Mutations in a minibinder against a Flavobacterium TerB family protein

The starting design was a 74-residue minibinder that sat with its first two helices against a largely helical face of its target, a TerB family tellurite resistance protein from Flavobacterium. All structures and outcomes here were computed by structure prediction, and none was measured.

Target sequence: MLNKGLRDEESIRIENTLRTLHALIFVPKFWNAEDTSLIDEQLKSFGLSLERTIEIPEEELILLLQQCHLDWNQQEQFADILIGLSQEKQFDFLGKALAIYQYIQKESKVFSFGINTKIASAKNKKP

Starting design: SFTPEEQALIDAITGTLDGEEDKELKGRLVKRLAERVRKVAPPERRERVAERVIASQPDKESVRENLRKLGLLQ

The predicted pose of the binder on its target:
């Protein structure tokens, strides 16, 4: 099997971006302005920023992830990142994370207890 | 073996070194991620994390010197 170099490199860059976002968001003792700036720079890989992520409609965000060629696992990772960002009150991303989880569950045709647990947990955190 | 936090930082540093083409952003990312290694790991664990990152890299000596400057190695 010969993978196309551009798609393989693109998928690797997506995974690296998601891994960097995960480390910046979930491996913190304390967020500062540099962390926020670095998160914003990483989101540019998806054509996003923190501000754009606040403003973009849920349906357009889901389309954007597909246009960037995130697979189901990477889409789940992105939604997890939105949950982590929602720990900061200025980033109300719980609704968008829920929409992505529900989209994965509906469209992948694979039932996941892990995603169901994440959906339930996110609903309980909404004010 | 590495804790989940250590592994996440190893993966992020390695991915940044391998994939970030913007030299300034790469430096900012590696510096901040190294600061988090120093915060979550005692000195002997920092060295283990740094050695794992170095092992993944083609230019081991350049990476070793960089990580030493960032406080992960003596």
């Amino acid at each position: 099997m010969l993978n196309k170099g551009l798609r393989d490199e693109e998928s690797i860059r997506i995974e690296n971006t998601l891994r960097t976002l995960h480390a910046l968001i979930f491996v913190p003792k304390f967020w500062n302005a540099e962390d926020t700036s670095l998160i914003d720079e990483q989101l540019k890989s998806f054509g996003l920023s923190l501000e754009r992520t606040i403003e973009i409609p849920e349906e357009e965000l889901i389309l954007l992830l597909q246009q960037c060629h995130l697979d189901w696992n990477q889409q789940e990772q992105f939604a997890d990142i939105l949950i982590g960002l929602s720990q900061e009150k200025q980033f109300d991303f719980l609704g968008k994370a829920l929409a992505i989880y529900q989209y994965i569950q509906k469209e992948s045709k694979v039932f996941s207890f892990g995603i169901n647990t994440k959906i339930a947990s996110a609903k309980n955190k909404k004010p | 073996s590495f804790t989940p936090e250590e592994q996440a930082l190893i993966d992020a540093i390695t991915g940044t070194l391998d994939g970030e083409e913007d030299k300034e952003l790469k430096g900012r990312l590696v510096k901040r991620l190294a600061e988090r290694v120093r915060k979550v790991a005692p000195p002997e664990r920092r060295e283990r994390v740094a050695e794992r990152v170095i092992a993944s890299q083609p230019d081991k000596e350049s990476v070793r010197e960089n990580l030493r400057k960032l406080g992960l190695l003596q």

On binder helix 1, Glu5 and Leu9 rested against target Val27, and in the following loop Glu21 formed a salt bridge with target Arg13. On helix 2, Leu25 lay against target Glu41, while Arg28, Leu29 and Arg32 gathered around target Leu38. Binder Arg28 also paired with target Glu34 and hydrogen-bonded to target Ser37. Binder Arg32 and Arg36 both formed salt bridges with target Asp35. The latter arginine also hydrogen-bonded to the target backbone at Ala23, Leu24 and Val27, and lay along target Leu24, Val27 and Pro28.

The L9E variant ranked far below the starting design. Binder Leu9 had covered target Val27, and with glutamate there the binder could not be placed reliably. A charge was probably ill suited to this nonpolar patch.

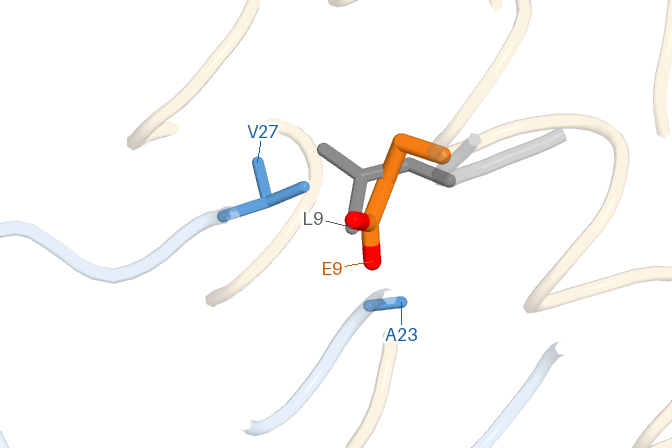
L9E laid onto the earlier design's pose, with the old side chain gray, the new one orange, and target Ala23 and Val27 blue. Dashes in these pictures mark polar contacts in a single prediction; only those that persist from model to model count as bonds in the text.

With D11V/L33I, the modelled interaction got weaker. On binder helix 1, Val11 settled against target Arg19, which the aspartate had only grazed. On helix 2, Ile33 lost the leucine's faint contact with target Ala23 and Leu24. Either removing an acid near an arginine or changing the side chain's branching at position 33 could have been responsible.

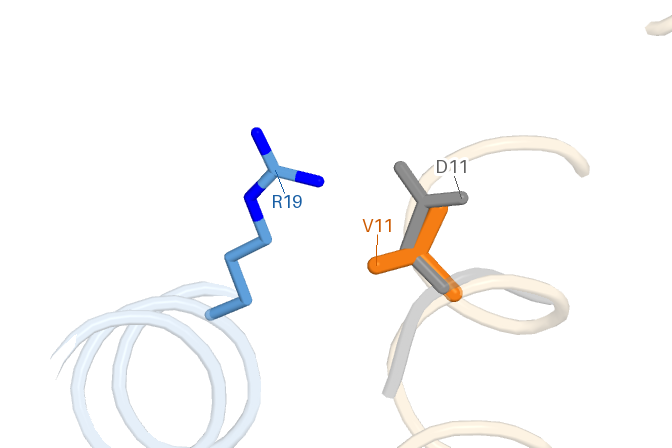
D11V beside target Arg19.

Predicted affinity fell with G15S/E21Y. Binder Ser15, on helix 1, hydrogen-bonded to target Asn16, which the glycine had scarcely reached. Binder Tyr21 exchanged the salt bridge to target Arg13 for packing and a hydrogen bond with target Gln42. The lost charge pair may have outweighed these gains, but the mutations were not separated.

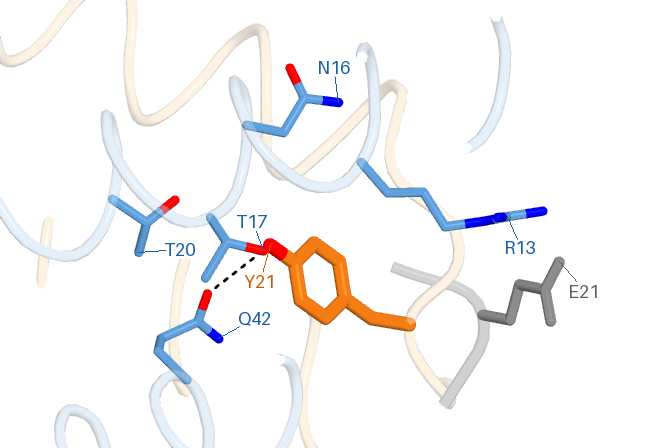
E21Y among target Arg13, Asn16, Thr17, Thr20 and Gln42.

The D11N/R32F variant was far inferior by the score. Binder Asn11 stayed at the fringe of target Arg19, as the aspartate had. Binder Phe32 lay against target Leu24, Glu34, Asp35 and Leu38 but could not keep the salt bridge to Asp35. Putting an uncharged ring beside these acids seemed the likelier cause.

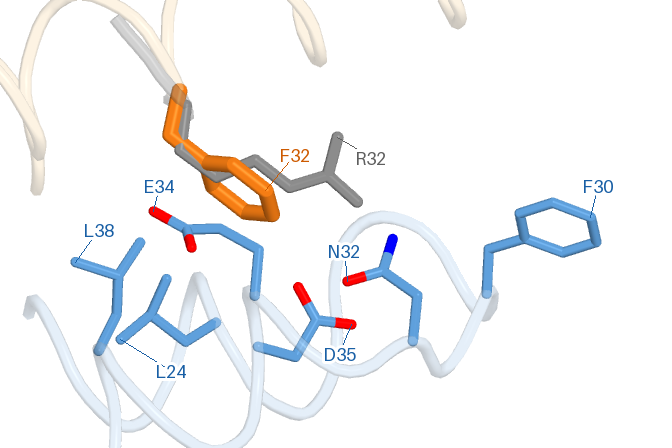
R32F with target Leu24, Glu34, Asp35 and Leu38.

A12Q/R28T ranked much lower. On binder helix 1, Ala12 had lightly touched target Arg19, Thr20 and Ala23, while binder Arg28 had engaged target Glu34, Ser37 and Leu38. The variant gave no dependable binding arrangement. Glutamine may have crowded the interface, or the short, neutral threonine may have failed to replace the arginine's polar contacts.

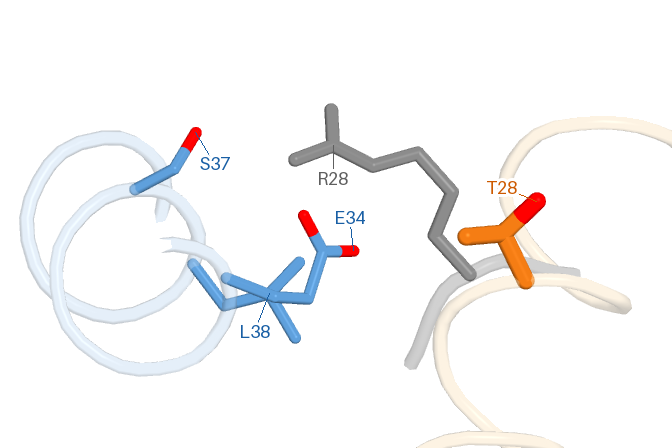
R28T laid onto the earlier design's pose, near target Glu34, Ser37 and Leu38.

L9D made the modelled interaction much weaker. Binder Asp9 hardly reached target Val27, against which the leucine had rested, and binder Glu5 lost its contact with that valine too. Together with L9E, this suggested that position 9 needed a nonpolar side chain rather than an acid.

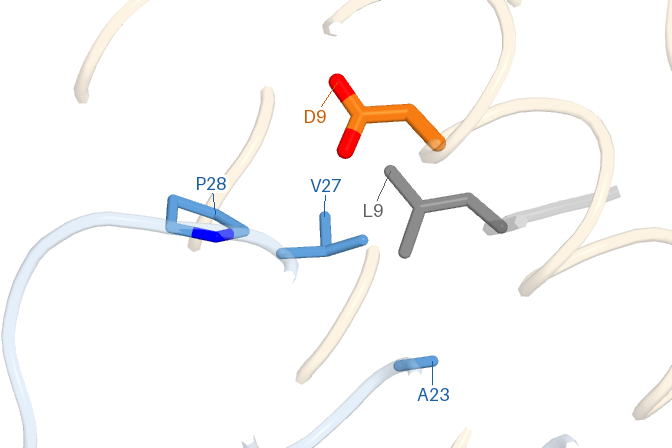
L9D near target Ala23, Val27 and Pro28.

K39A ranked higher than the starting design and became the best design so far. On binder helix 2, Lys39 had skimmed target Phe30, and the alanine was just as marginally in touch with target Lys29. These contacts did not explain the gain. Subsequent variants carried Ala39.

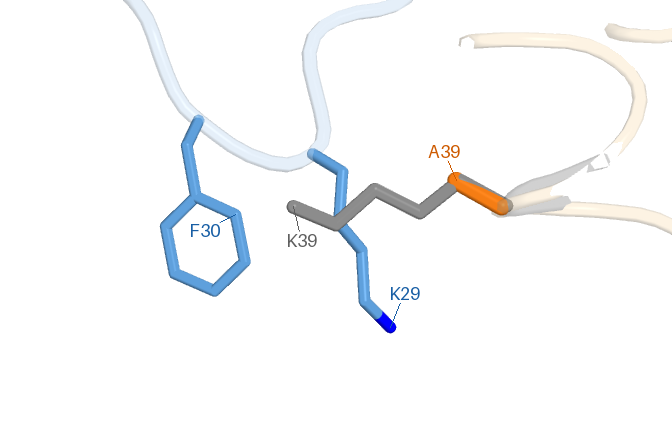
K39A beside target Lys29 and Phe30.

On this background, R32Y caused a steep fall in predicted affinity. Binder Arg32 had paired with target Asp35 and, in this design, also hydrogen-bonded to the backbone of target Phe30. Tyrosine lost both interactions, although it touched target Leu24, Glu34, Asp35 and Leu38 and hydrogen-bonded to Asp35. A neutral hydroxyl and broader packing apparently could not stand in for the positive charge, in keeping with the earlier phenylalanine variant.

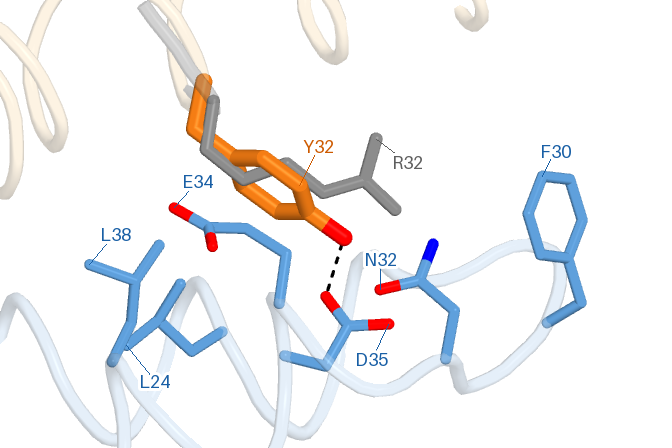
R32Y with target Leu24, Phe30, Glu34, Asp35 and Leu38.

The R32F/R36W variant ranked far below the best design so far. It removed both binder arginines that had paired with target Asp35 and bonded to the target backbone, and its placement on the target was uncertain. Given R32Y, the loss of Arg32 might have sufficed, so the tryptophan's own effect remained unknown.

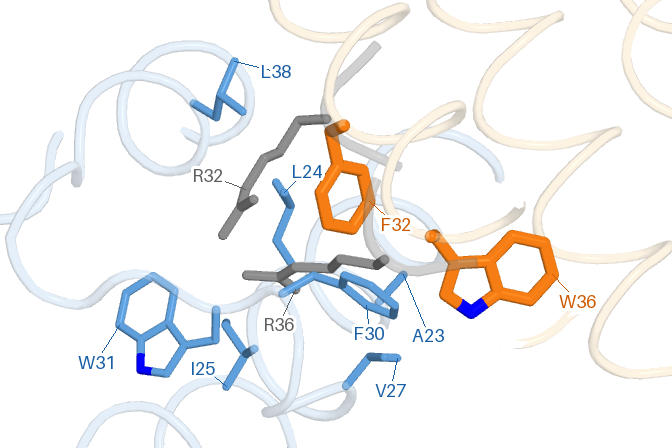
R32F/R36W near target Ala23, Leu24, Val27, Phe30, Trp31 and Leu38.

For L29H/R36E, the modelled interaction was much weaker. Binder Leu29 had rested on target Leu38 and binder Arg36 had paired with target Asp35, but no trustworthy complex emerged after the mutations. Glutamate might have been repelled by that aspartate, and histidine might have been too polar for the leucine's site.

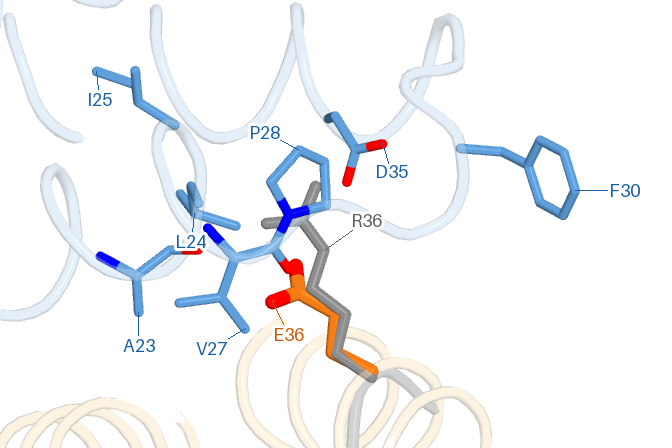
R36E laid onto the earlier design's pose, with target Ala23, Leu24, Val27, Pro28 and Asp35.

By the score, L25D was greatly inferior. Binder Leu25 had lain along target Glu41, whereas the aspartate variant had no well-defined position on the target. It plausibly both lost that packing and brought like charges together.

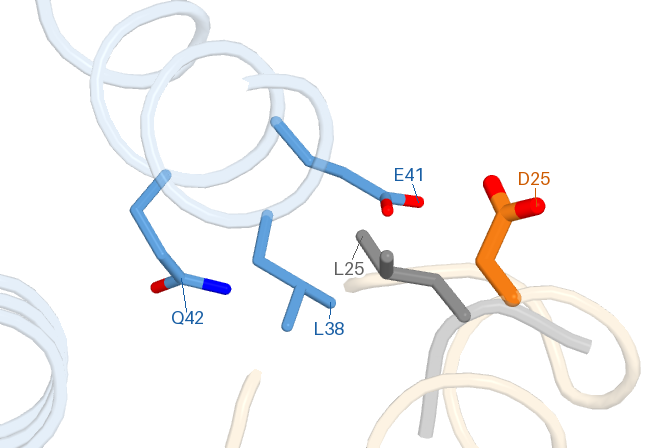
L25D near target Leu38, Glu41 and Gln42.

Predicted affinity rose with A8I/G15A, and both mutations joined K39A in the best design so far. On binder helix 1, Ile8 nestled against target His22, Ala23 and Val27, which the alanine had only brushed. Binder Ala15 turned the glycine's faint approach to target Asn16 into packing against Asn16 and Arg19. Elsewhere, target Thr20 gained a hydrogen bond from binder Thr16 and a contact with binder Leu29, while binder Arg32 lost its bond to the backbone of target Phe30. The larger side chains probably filled gaps, and alanine may also have steadied the helix, though neither mutation could be credited alone.

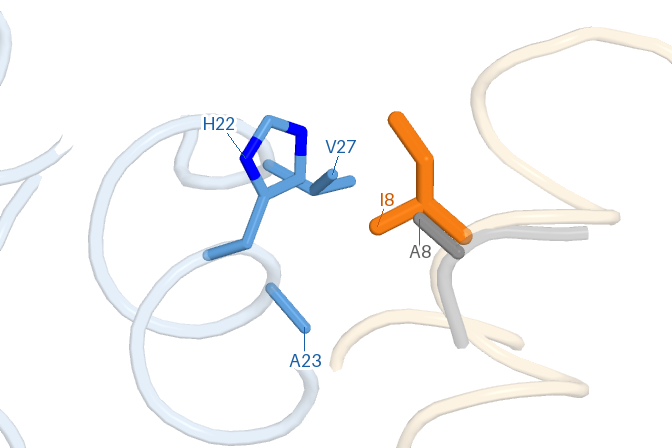
A8I with target His22, Ala23 and Val27.

E5D left the ranking essentially unchanged and was not kept. Binder Asp5 leaned on target Val27 as the glutamate had, and binder Arg32 picked up packing against target Asp35. The length of the acid at position 5 seemed to matter little.

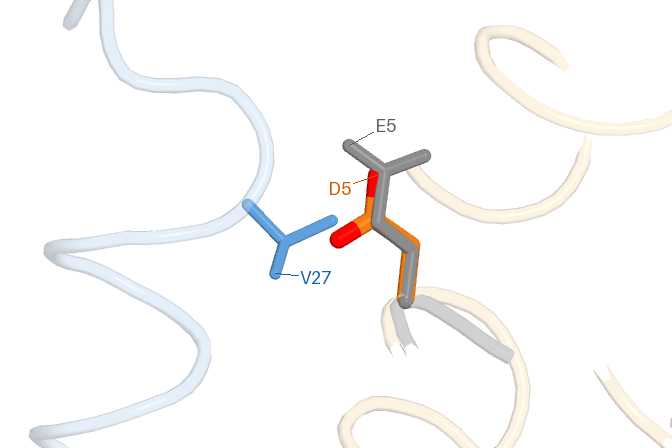
E5D beside target Val27.

The G19S variant ranked lower. Glycine and serine at this position on binder helix 1 both made only glancing contact with target Asn16, and binder Arg32 again gained packing against target Asp35. The contacts offered no clear reason for the decline.

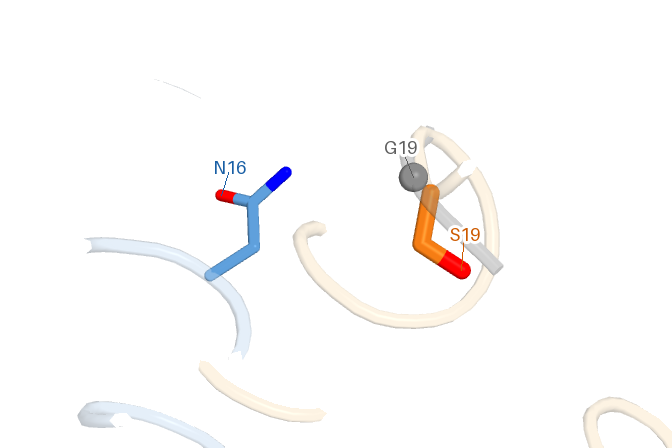
G19S beside target Asn16.

L29R sharply weakened the modelled interaction. Binder Leu29 had sat against target Thr20 and Leu38, whereas the arginine instead touched and hydrogen-bonded to target Gln42. On helix 1, binder Ala15 lost contact with target Arg19, and binder Thr16 lost its hydrogen bond to target Thr20. A long, charged side chain apparently fitted this site poorly and disturbed the neighbouring helix as well.

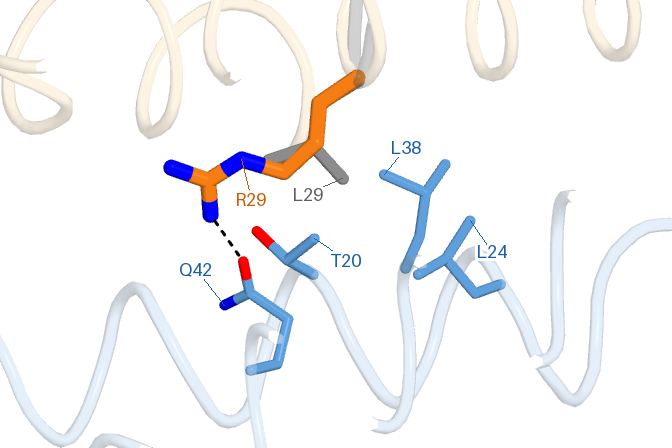
L29R among target Thr20, Leu24, Leu38 and Gln42.

T16V/R36I was superior by the score, and both mutations were kept. Binder Val16 replaced the threonine's hydrogen bond to target Thr20 with packing. Binder Ile36 retained contact with target Val27 and Pro28 but gave up the arginine's backbone hydrogen bonds, its salt bridge to target Asp35 and its contact with target Leu24. Binder Leu33 now met that leucine, and binder Arg32 gained packing against target Asp35. Binder Leu29 traded target Thr20 for Gln42, and binder Ala15 parted from target Arg19. Nonpolar packing may have served better than polar groups that are costly to strip of water. The mutations were not tested separately, but Arg36 was dispensable in this combination.

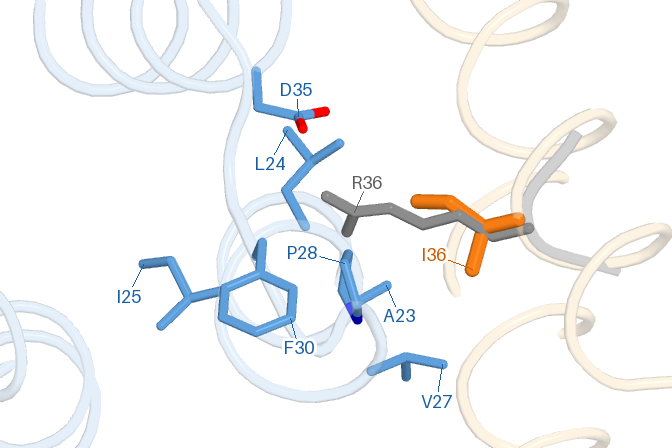
R36I with target Ala23, Leu24, Val27, Pro28 and Asp35.

The best design overall was A8I/G15A/T16V/R36I/K39A, which ranked far above the start and had a confidently predicted interface.

Final design: SFTPEEQILIDAITAVLDGEEDKELKGRLVKRLAEIVRAVAPPERRERVAERVIASQPDKESVRENLRKLGLLQ

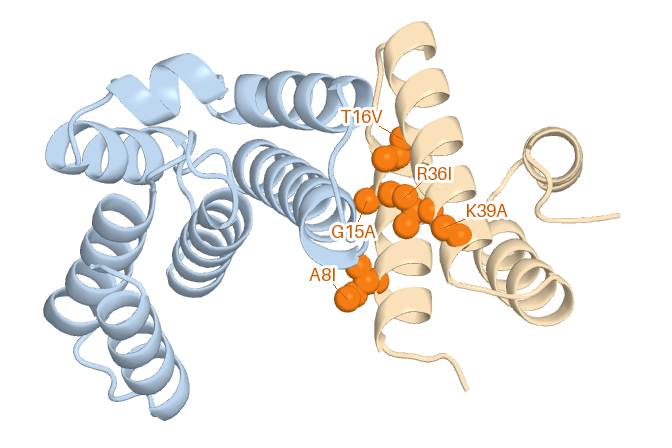
The whole final complex, with the target pale blue, the binder pale orange and the side chains that differ from the start as orange spheres.

For this target, the predictions favored a mostly nonpolar binder face combined with arginines facing the acidic patch. Around target Val27, they favored aliphatic side chains at binder positions 8, 9 and 36, with either acid accepted at position 5. Binder Ala15 and Val16 supplied compact packing against target Asn16 and Thr20, although the evidence for these and for Ile8 and Ile36 came from paired mutations. Binder Leu25, Leu29 and Leu33 covered target Glu41, Leu38 and Leu24, respectively. Binder Arg28 and Arg32 supplied the charges for target Glu34 and Asp35, with the clearer evidence for Arg32. At the margins of the interface, alanine was preferred to lysine at binder position 39, and glycine to serine at 19. The clearest things to avoid in the binder were acids at positions 9 and 25, arginine at 29, and an aromatic ring in place of Arg32.